Target, a bacterial DUF1825 domain-containing protein: MAFFESEIVQEEARSLFSDYQNLMKLGGDYGKFDREGKKMFIGKMESLMERYKVFMKRFELSEDFQAKMTVEQLKTQLGQFGMTPDQMFEQMNLTLDRMKSQLDDS

Starting nanobody, numbered sequentially along its chain: EVQLLESGGGEVQPGGSLRLSCAASGFPVNILSDSWYRQAPGKQREWVSHIFLGGFINYAESVKGRFTISRDNAKNTLYLQMSSLRAEDTAVYYCARFFLEDTSLVNVWGQGTLVTVKP

Modelled complex:
Amino acid sequence: MAFFESEIVQEEARSLFSDYQNLMKLGGDYGKFDREGKKMFIGKMESLMERYKVFMKRFELSEDFQAKMTVEQLKTQLGQFGMTPDQMFEQMNLTLDRMKSQLDDS
Amino acid sequence: EVQLLESGGGEVQPGGSLRLSCAASGFPVNILSDSWYRQAPGKQREWVSHIFLGGFINYAESVKGRFTISRDNAKNTLYLQMSSLRAEDTAVYYCARFFLEDTSLVNVWGQGTLVTVKP
Repeated sequence: MAFFESEIVQEEARSLFSDYQNLMKLGGDYGKFDREGKKMFIGKMESLMERYKVFMKRFELSEDFQAKMTVEQLKTQLGQFGMTPDQMFEQMNLTLDRMKSQLDDS
Repeated sequence: EVQLLESGGGEVQPGGSLRLSCAASGFPVNILSDSWYRQAPGKQREWVSHIFLGGFINYAESVKGRFTISRDNAKNTLYLQMSSLRAEDTAVYYCARFFLEDTSLVNVWGQGTLVTVKP
């Protein structure tokens, strides 16, 4: 199956990159957010992680060499720690859930 | 405790090359990015390149095609190969690691290494 990669994939990659950069910039101030601000940040992180998970699956199923190499690089890095990309995303989601639980306890 | 130490800076002529290294101690779970930043005298620190989620590589437009980021997992070391260096690349270069630990977002920076491109 030919991956319609050139323009559509590049636009999504730019969008994910932009959203990632904005969240990392905001994340430096996470400790200063009030409760609602922390909840909003966590929600944006959850959304970003899900978008990256879907994007990675599209790359994995693609016939595009660059897309396949990106996925293989991630798998190689995580394999050193006995982890798959799916397990990495699960661990990140569990961490975000713990962060949300601490907001409810305060 | 995660610590980062940059090396490989120095003086070069325009058009020259340098390879920067960033040795890391510790390996936290949930790494979001390994990155290079730089700060020229009198300017704000600017992003140069990153490896996001261990696989997504991006570059600032000003260095695209001239700089290459890479990582040696066996040595726990991040690299920045710089080529076709210009006077505007003169800066202190910092590596940074951004990750989730327990309930916190953690950003760790190295102390920096100076790159000077002289006429």

Every structure here is predicted, and every binding outcome is inferred from those predictions rather than measured.

## Design 1: N30->Y

Problem: Up, down or flat: how does N30->Y, in the binder's CDR1 loop, affect predicted binding?

Solution: Down. N30 rests against target M92 and hydrogen-bonds to target T95. The larger tyrosine may forfeit that bond, but the variant cannot be placed reliably, so the cause stays open. The start remains the working design.

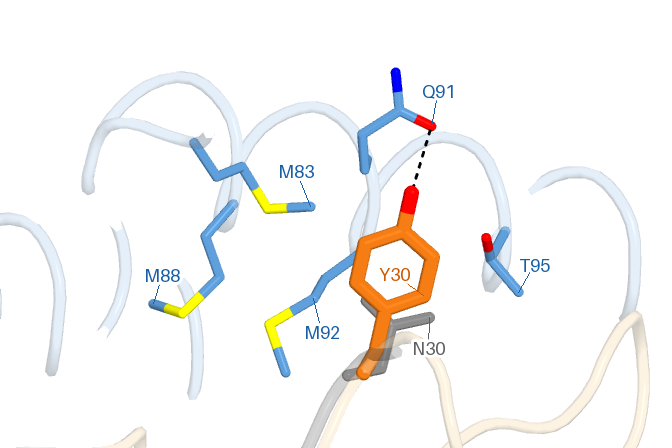
N30->Y near target M88, M92 and T95, with the old side chain gray, the new one orange and target residues blue. Dashes in these pictures mark polar contacts in a single prediction; the text goes by what most predictions agree on, which may be fewer bonds.

## Design 2: G55->S

Problem: The claim is that G55->S, in CDR2, makes a better predicted binder. Agree or disagree?

Solution: Disagree; it is predicted to bind worse. G55 only grazes target L74, and the serine variant has no dependable pose. Glycine fits tight spaces and unusual backbone angles, and either property might matter here.

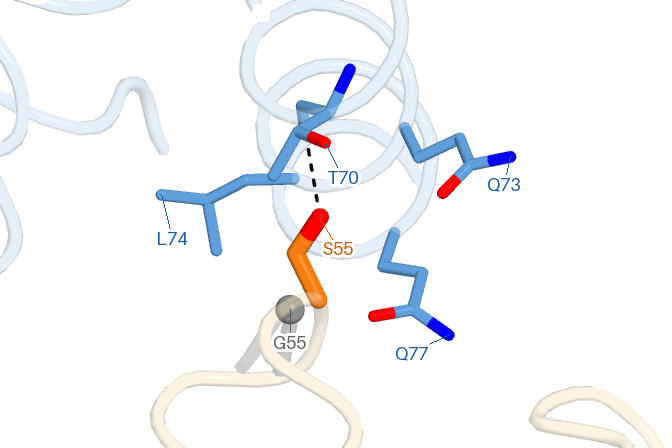
G55->S beside target T70, Q73, L74 and Q77.

## Design 3: G55->N

Problem: Would you expect G55->N to improve, impair or maintain binding?

Solution: It is expected to impair it. Again the binder's placement becomes uncertain. Asparagine can often adopt glycine's backbone angles, so this result hints that room near target L74 is the limitation. G55 stays.

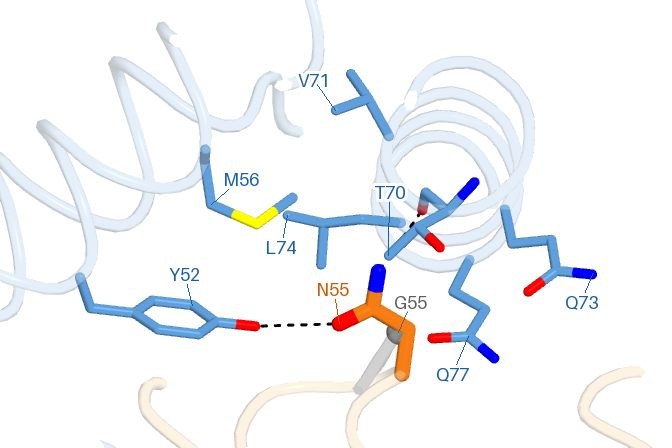
G55->N among target Y52, T70, Q73, L74 and Q77.

## Design 4: L100->F

Problem: Which way does modelled affinity move with L100->F, in CDR3?

Solution: Nowhere much. Leucine lies against target T95 and M99, and phenylalanine also reaches M92 and L96. Meanwhile binder N30 loses its hydrogen bond to target T95, and binder F56 trades target F55 for L74. Gains and losses plausibly cancel, and L100 is retained.

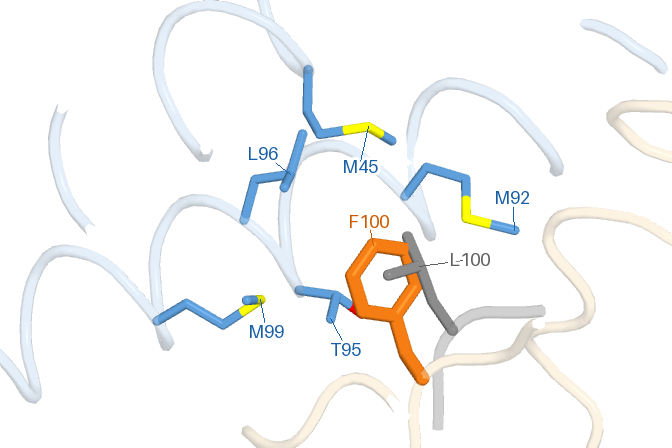
L100->F with target M45, M92, T95, L96 and M99.

## Design 5: G54->D

Problem: True or false: G54->D, in CDR2, is predicted to favor binding.

Solution: False; it is predicted to disfavor it. G54 brushes target L74 and Q77. The aspartate variant yields no trustworthy pose, but a charged group would probably be costly in a narrow space with little water. We keep glycine.

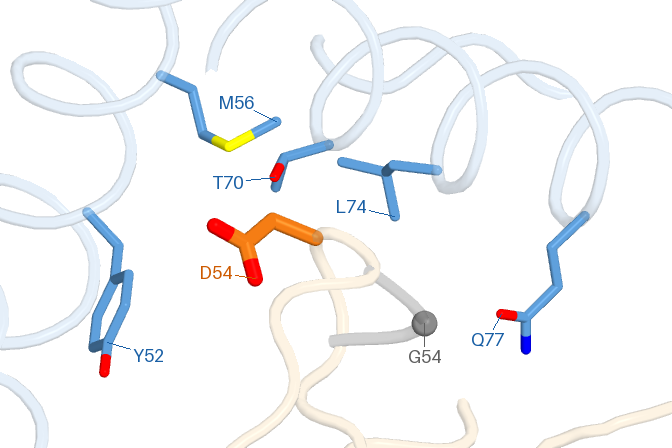
G54->D laid onto the earlier design's pose, near target Y52, T70, L74 and Q77.

## Design 6: D102->E

Problem: Does D102->E, in CDR3, send computed binding up or down, or leave it flat?

Solution: Flat. Both acids only skim target T95, R98 and M99, so the same charge on a longer side chain appears to add little. Binder F56 picks up target F59 without evident benefit, and D102 stays.

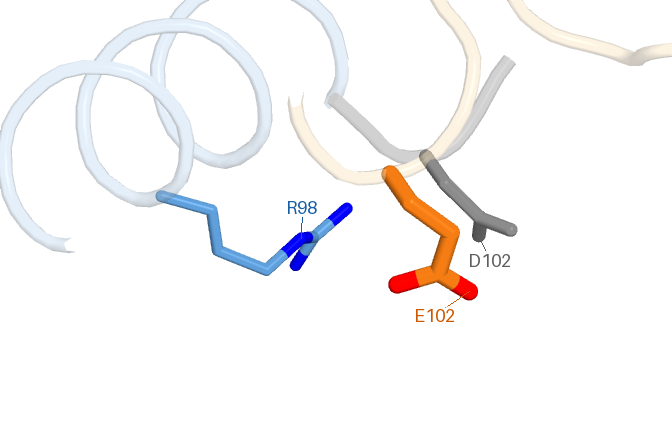
D102->E next to target R98.

## Design 7: L105->F

Problem: Suppose someone says that L105->F, in CDR3, beats the working design. Do you agree?

Solution: Agree; it is predicted to bind better. Leucine contacts target G27 and F41. Phenylalanine keeps both and adds target M24 and Y30, while binder N73 gains a hydrogen bond to target Q77. The broad ring probably fills this nonpolar, partly aromatic patch more completely. F105 joins the working design.

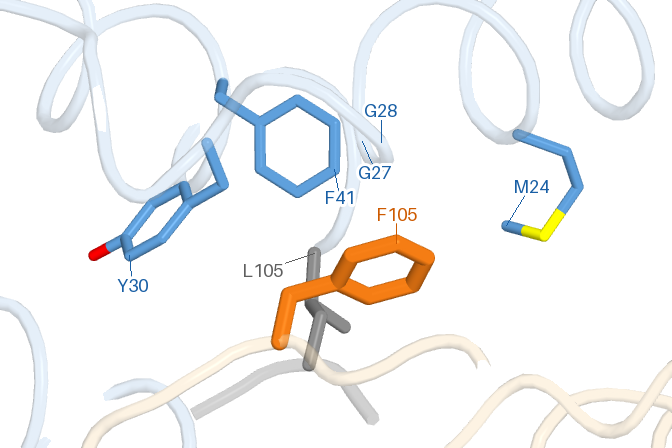
L105->F among target M24, G27, Y30 and F41.

## Design 8: G55->S

Problem: With F105 in place, estimate whether G55->S improves, impairs or maintains binding.

Solution: It impairs predicted binding severely. G55 now lightly touches target T70, Q73 and L74, and serine again leaves the pose unresolved. The CDR3 swap has apparently made this spot no more tolerant of a side chain, so glycine remains.

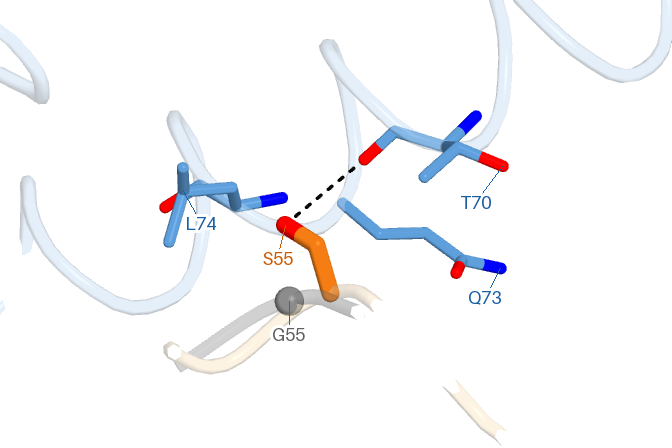
G55->S alongside target T70, Q73 and L74.

## Design 9: P28->T

Problem: In which direction does P28->T, in CDR1, move predicted affinity?

Solution: Upward. Neither residue touches the target consistently, so local contacts do not explain it. Elsewhere, binder Y37, W47 and F98 gain target M24, Q21 and Y20, respectively. Binder L32 loses target M45 and M49, and binder L100 loses target L96. Removing proline's backbone constraint may let the binder settle differently. T28 is carried forward.

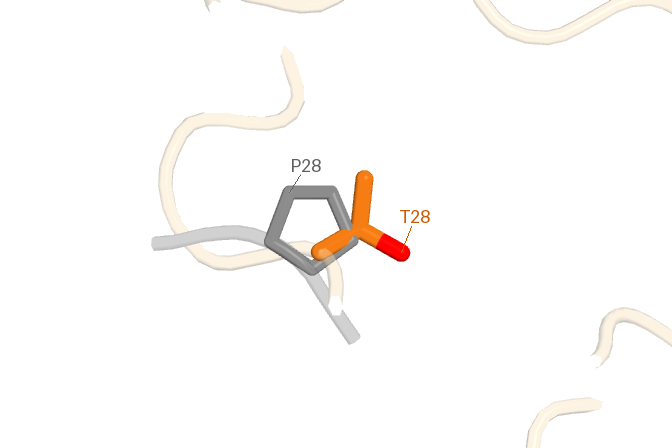
P28->T, with no target residue close enough to draw.

## Design 10: N30->Y/F52->Y

Problem: True or false: N30->Y/F52->Y, spanning CDR1 and CDR2, would favor binding.

Solution: True, by prediction. Binder Y30 keeps asparagine's contact with target M92 and adds M88. The ring at binder position 52 moves from target Y20, M49 and Y52 to F17, Y20 and Q21, where its new hydroxyl may find more polar surroundings.

Nearby, binder V29 meets target F81, and binder L32 gains target M24 and a backbone hydrogen bond to target Y20. Binder S33 lets go of Y20, and binder Y37 of M24. Both swaps are kept, though this comparison cannot divide the credit. Recall that N30->Y alone lowers predicted binding in the starting design.

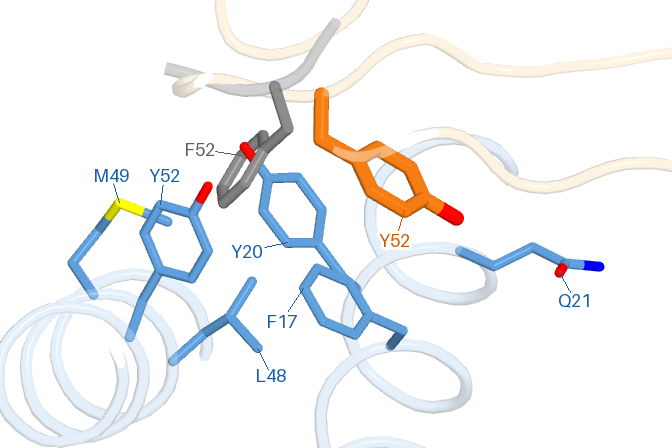
The F52->Y swap among target F17, Y20, Q21, M49 and Y52.

## Design 11: G54->D/F98->L

Problem: Up, down or flat: what does G54->D/F98->L, in CDR2 and CDR3, do to modelled binding?

Solution: Down, by a long way. G54 sits close to target Y52, T70, Q73, L74 and Q77, while F98 covers target M24, G27 and F41. No reliable pose emerges. Aspartate is already suspect from design 5, and leucine offers less surface than a ring, but their shares cannot be separated. Neither is kept.

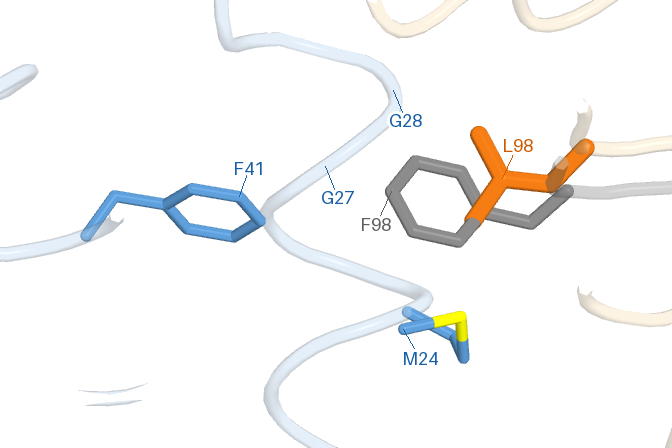
The F98->L swap beside target M24, G27, G28 and F41.

## Design 12: Y52->F

Problem: The claim is that binder Y52->F, with Y30 retained, improves on the working design. Agree or disagree?

Solution: Disagree; it is predicted to bind far worse. The ring leaves target F17 and Q21 and returns to target M49 and Y52. Binder S33 and Y37 regain their earlier partners. In exchange, binder V29 loses target F81, binder Y30 loses target M88, and the L32 backbone loses its bond to target Y20. In this background, the hydroxyl seems to sustain the whole rearrangement. Tyrosine stays.

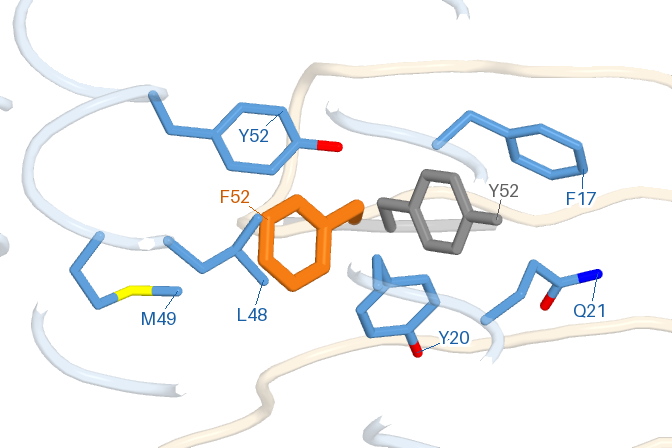
Y52->F with target F17, Y20, Q21, M49 and Y52.

## Design 13: F105->Y

Problem: Is F105->Y likely to improve, impair or maintain binding?

Solution: It is expected to impair it greatly. F105 now nestles among target Y30, F41, M45, L96 and M99. Tyrosine loses L96 and M99, and a new contact between binder Y30 and target Q91 does not compensate. Burying a hydroxyl in this greasy pocket is probably expensive, so F105 is retained.

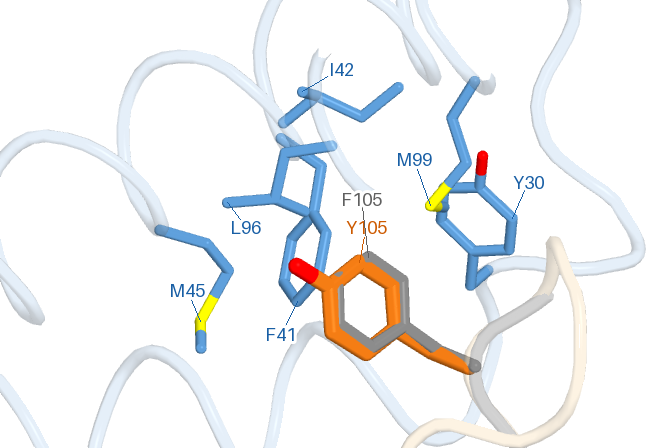
F105->Y among target Y30, F41, M45, L96 and M99.

## Design 14: H50->R

Problem: Where does computed affinity go with H50->R, in CDR2?

Solution: Upward. Histidine scarcely reaches target Q21 and M24. Arginine hydrogen-bonds to Q21 and lies against M24, and binder Y52 gains its own hydrogen bond to Q21. A long aliphatic stem with a donor-rich tip seems well matched to a methionine beside a glutamine. R50 enters the working design.

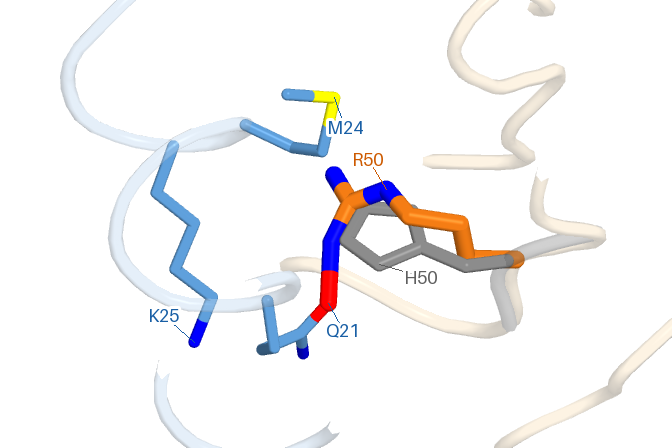
H50->R near target Q21, M24 and K25.

## Design 15: Y52->F

Problem: True or false: with R50 present, binder Y52->F would favor binding.

Solution: False; predicted binding is about unchanged. The hydroxyl's bond to target Q21 disappears, yet the ring stays against target F17, Y20 and Q21. Why the difference from design 12? R50 may now hold the arrangement through its own bond to Q21, making the hydroxyl dispensable. With nothing gained, we keep tyrosine.

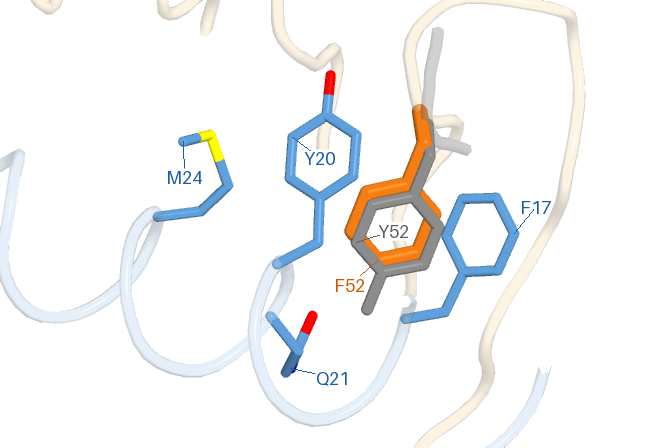
Y52->F beside target F17, Y20, Q21 and M24.

## Design 16: R50->V

Problem: Answer up, down or flat: how does R50->V affect predicted binding?

Solution: Down. Valine's short side chain cannot hydrogen-bond to target Q21 and only grazes M24. Binder Y52 also loses its bond to Q21, and binder L32 slips off target M24 and M45. Arginine's reach and polar tip appear to support its neighbors too, and it stays.

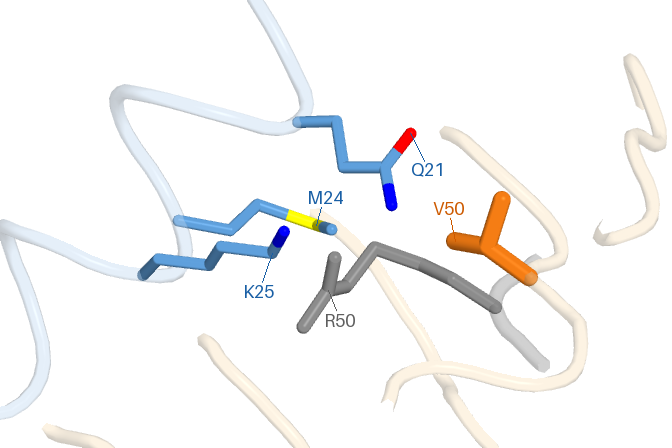
R50->V near target Q21, M24 and K25.

## What this target wants

The best design carries P28->T/N30->Y/H50->R/F52->Y/L105->F and is predicted to bind far better than the start, with a confidently modelled interface.

Its sequence is: EVQLLESGGGEVQPGGSLRLSCAASGFTVYILSDSWYRQAPGKQREWVSRIYLGGFINYAESVKGRFTISRDNAKNTLYLQMSSLRAEDTAVYYCARFFLEDTSFVNVWGQGTLVTVKP

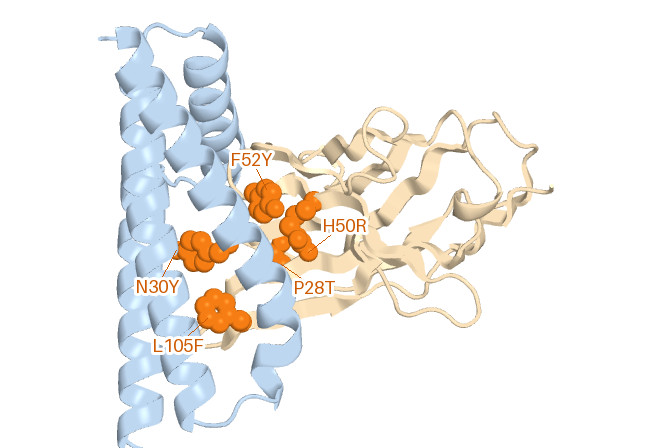
The whole final complex, with the target pale blue, the binder pale orange and side chains that differ from the start as orange spheres.

The predictions favor broad nonpolar coverage of the target's methionine-rich, aromatic helices. In CDR3, phenylalanine at 105 suits the pocket around target Y30, F41 and M45 better than leucine or tyrosine. Binder F98 covers the neighboring surface, while position 100 accepts leucine or phenylalanine and position 102 either acid.

In CDR2, they favor arginine at 50, reaching target Q21 and M24, and an aromatic ring at 52 against target F17 and Y20. Tyrosine is the safer ring, since phenylalanine matches it only with R50 present. Binder L53 and F56 add nonpolar packing, and the backbones of L32 and L53 hydrogen-bond to target Y20, though no swap tests these three positions. In CDR1, threonine is preferred to proline at 28, and tyrosine at 30 covers target M88 and M92, with no evidence that it helps alone.

The predictions argue against replacing the glycines at binder positions 54 and 55, at least with the polar residues tried, against a hydroxyl at 105, and against a short nonpolar side chain at 50. They also favor judging each swap afresh whenever its neighbors change.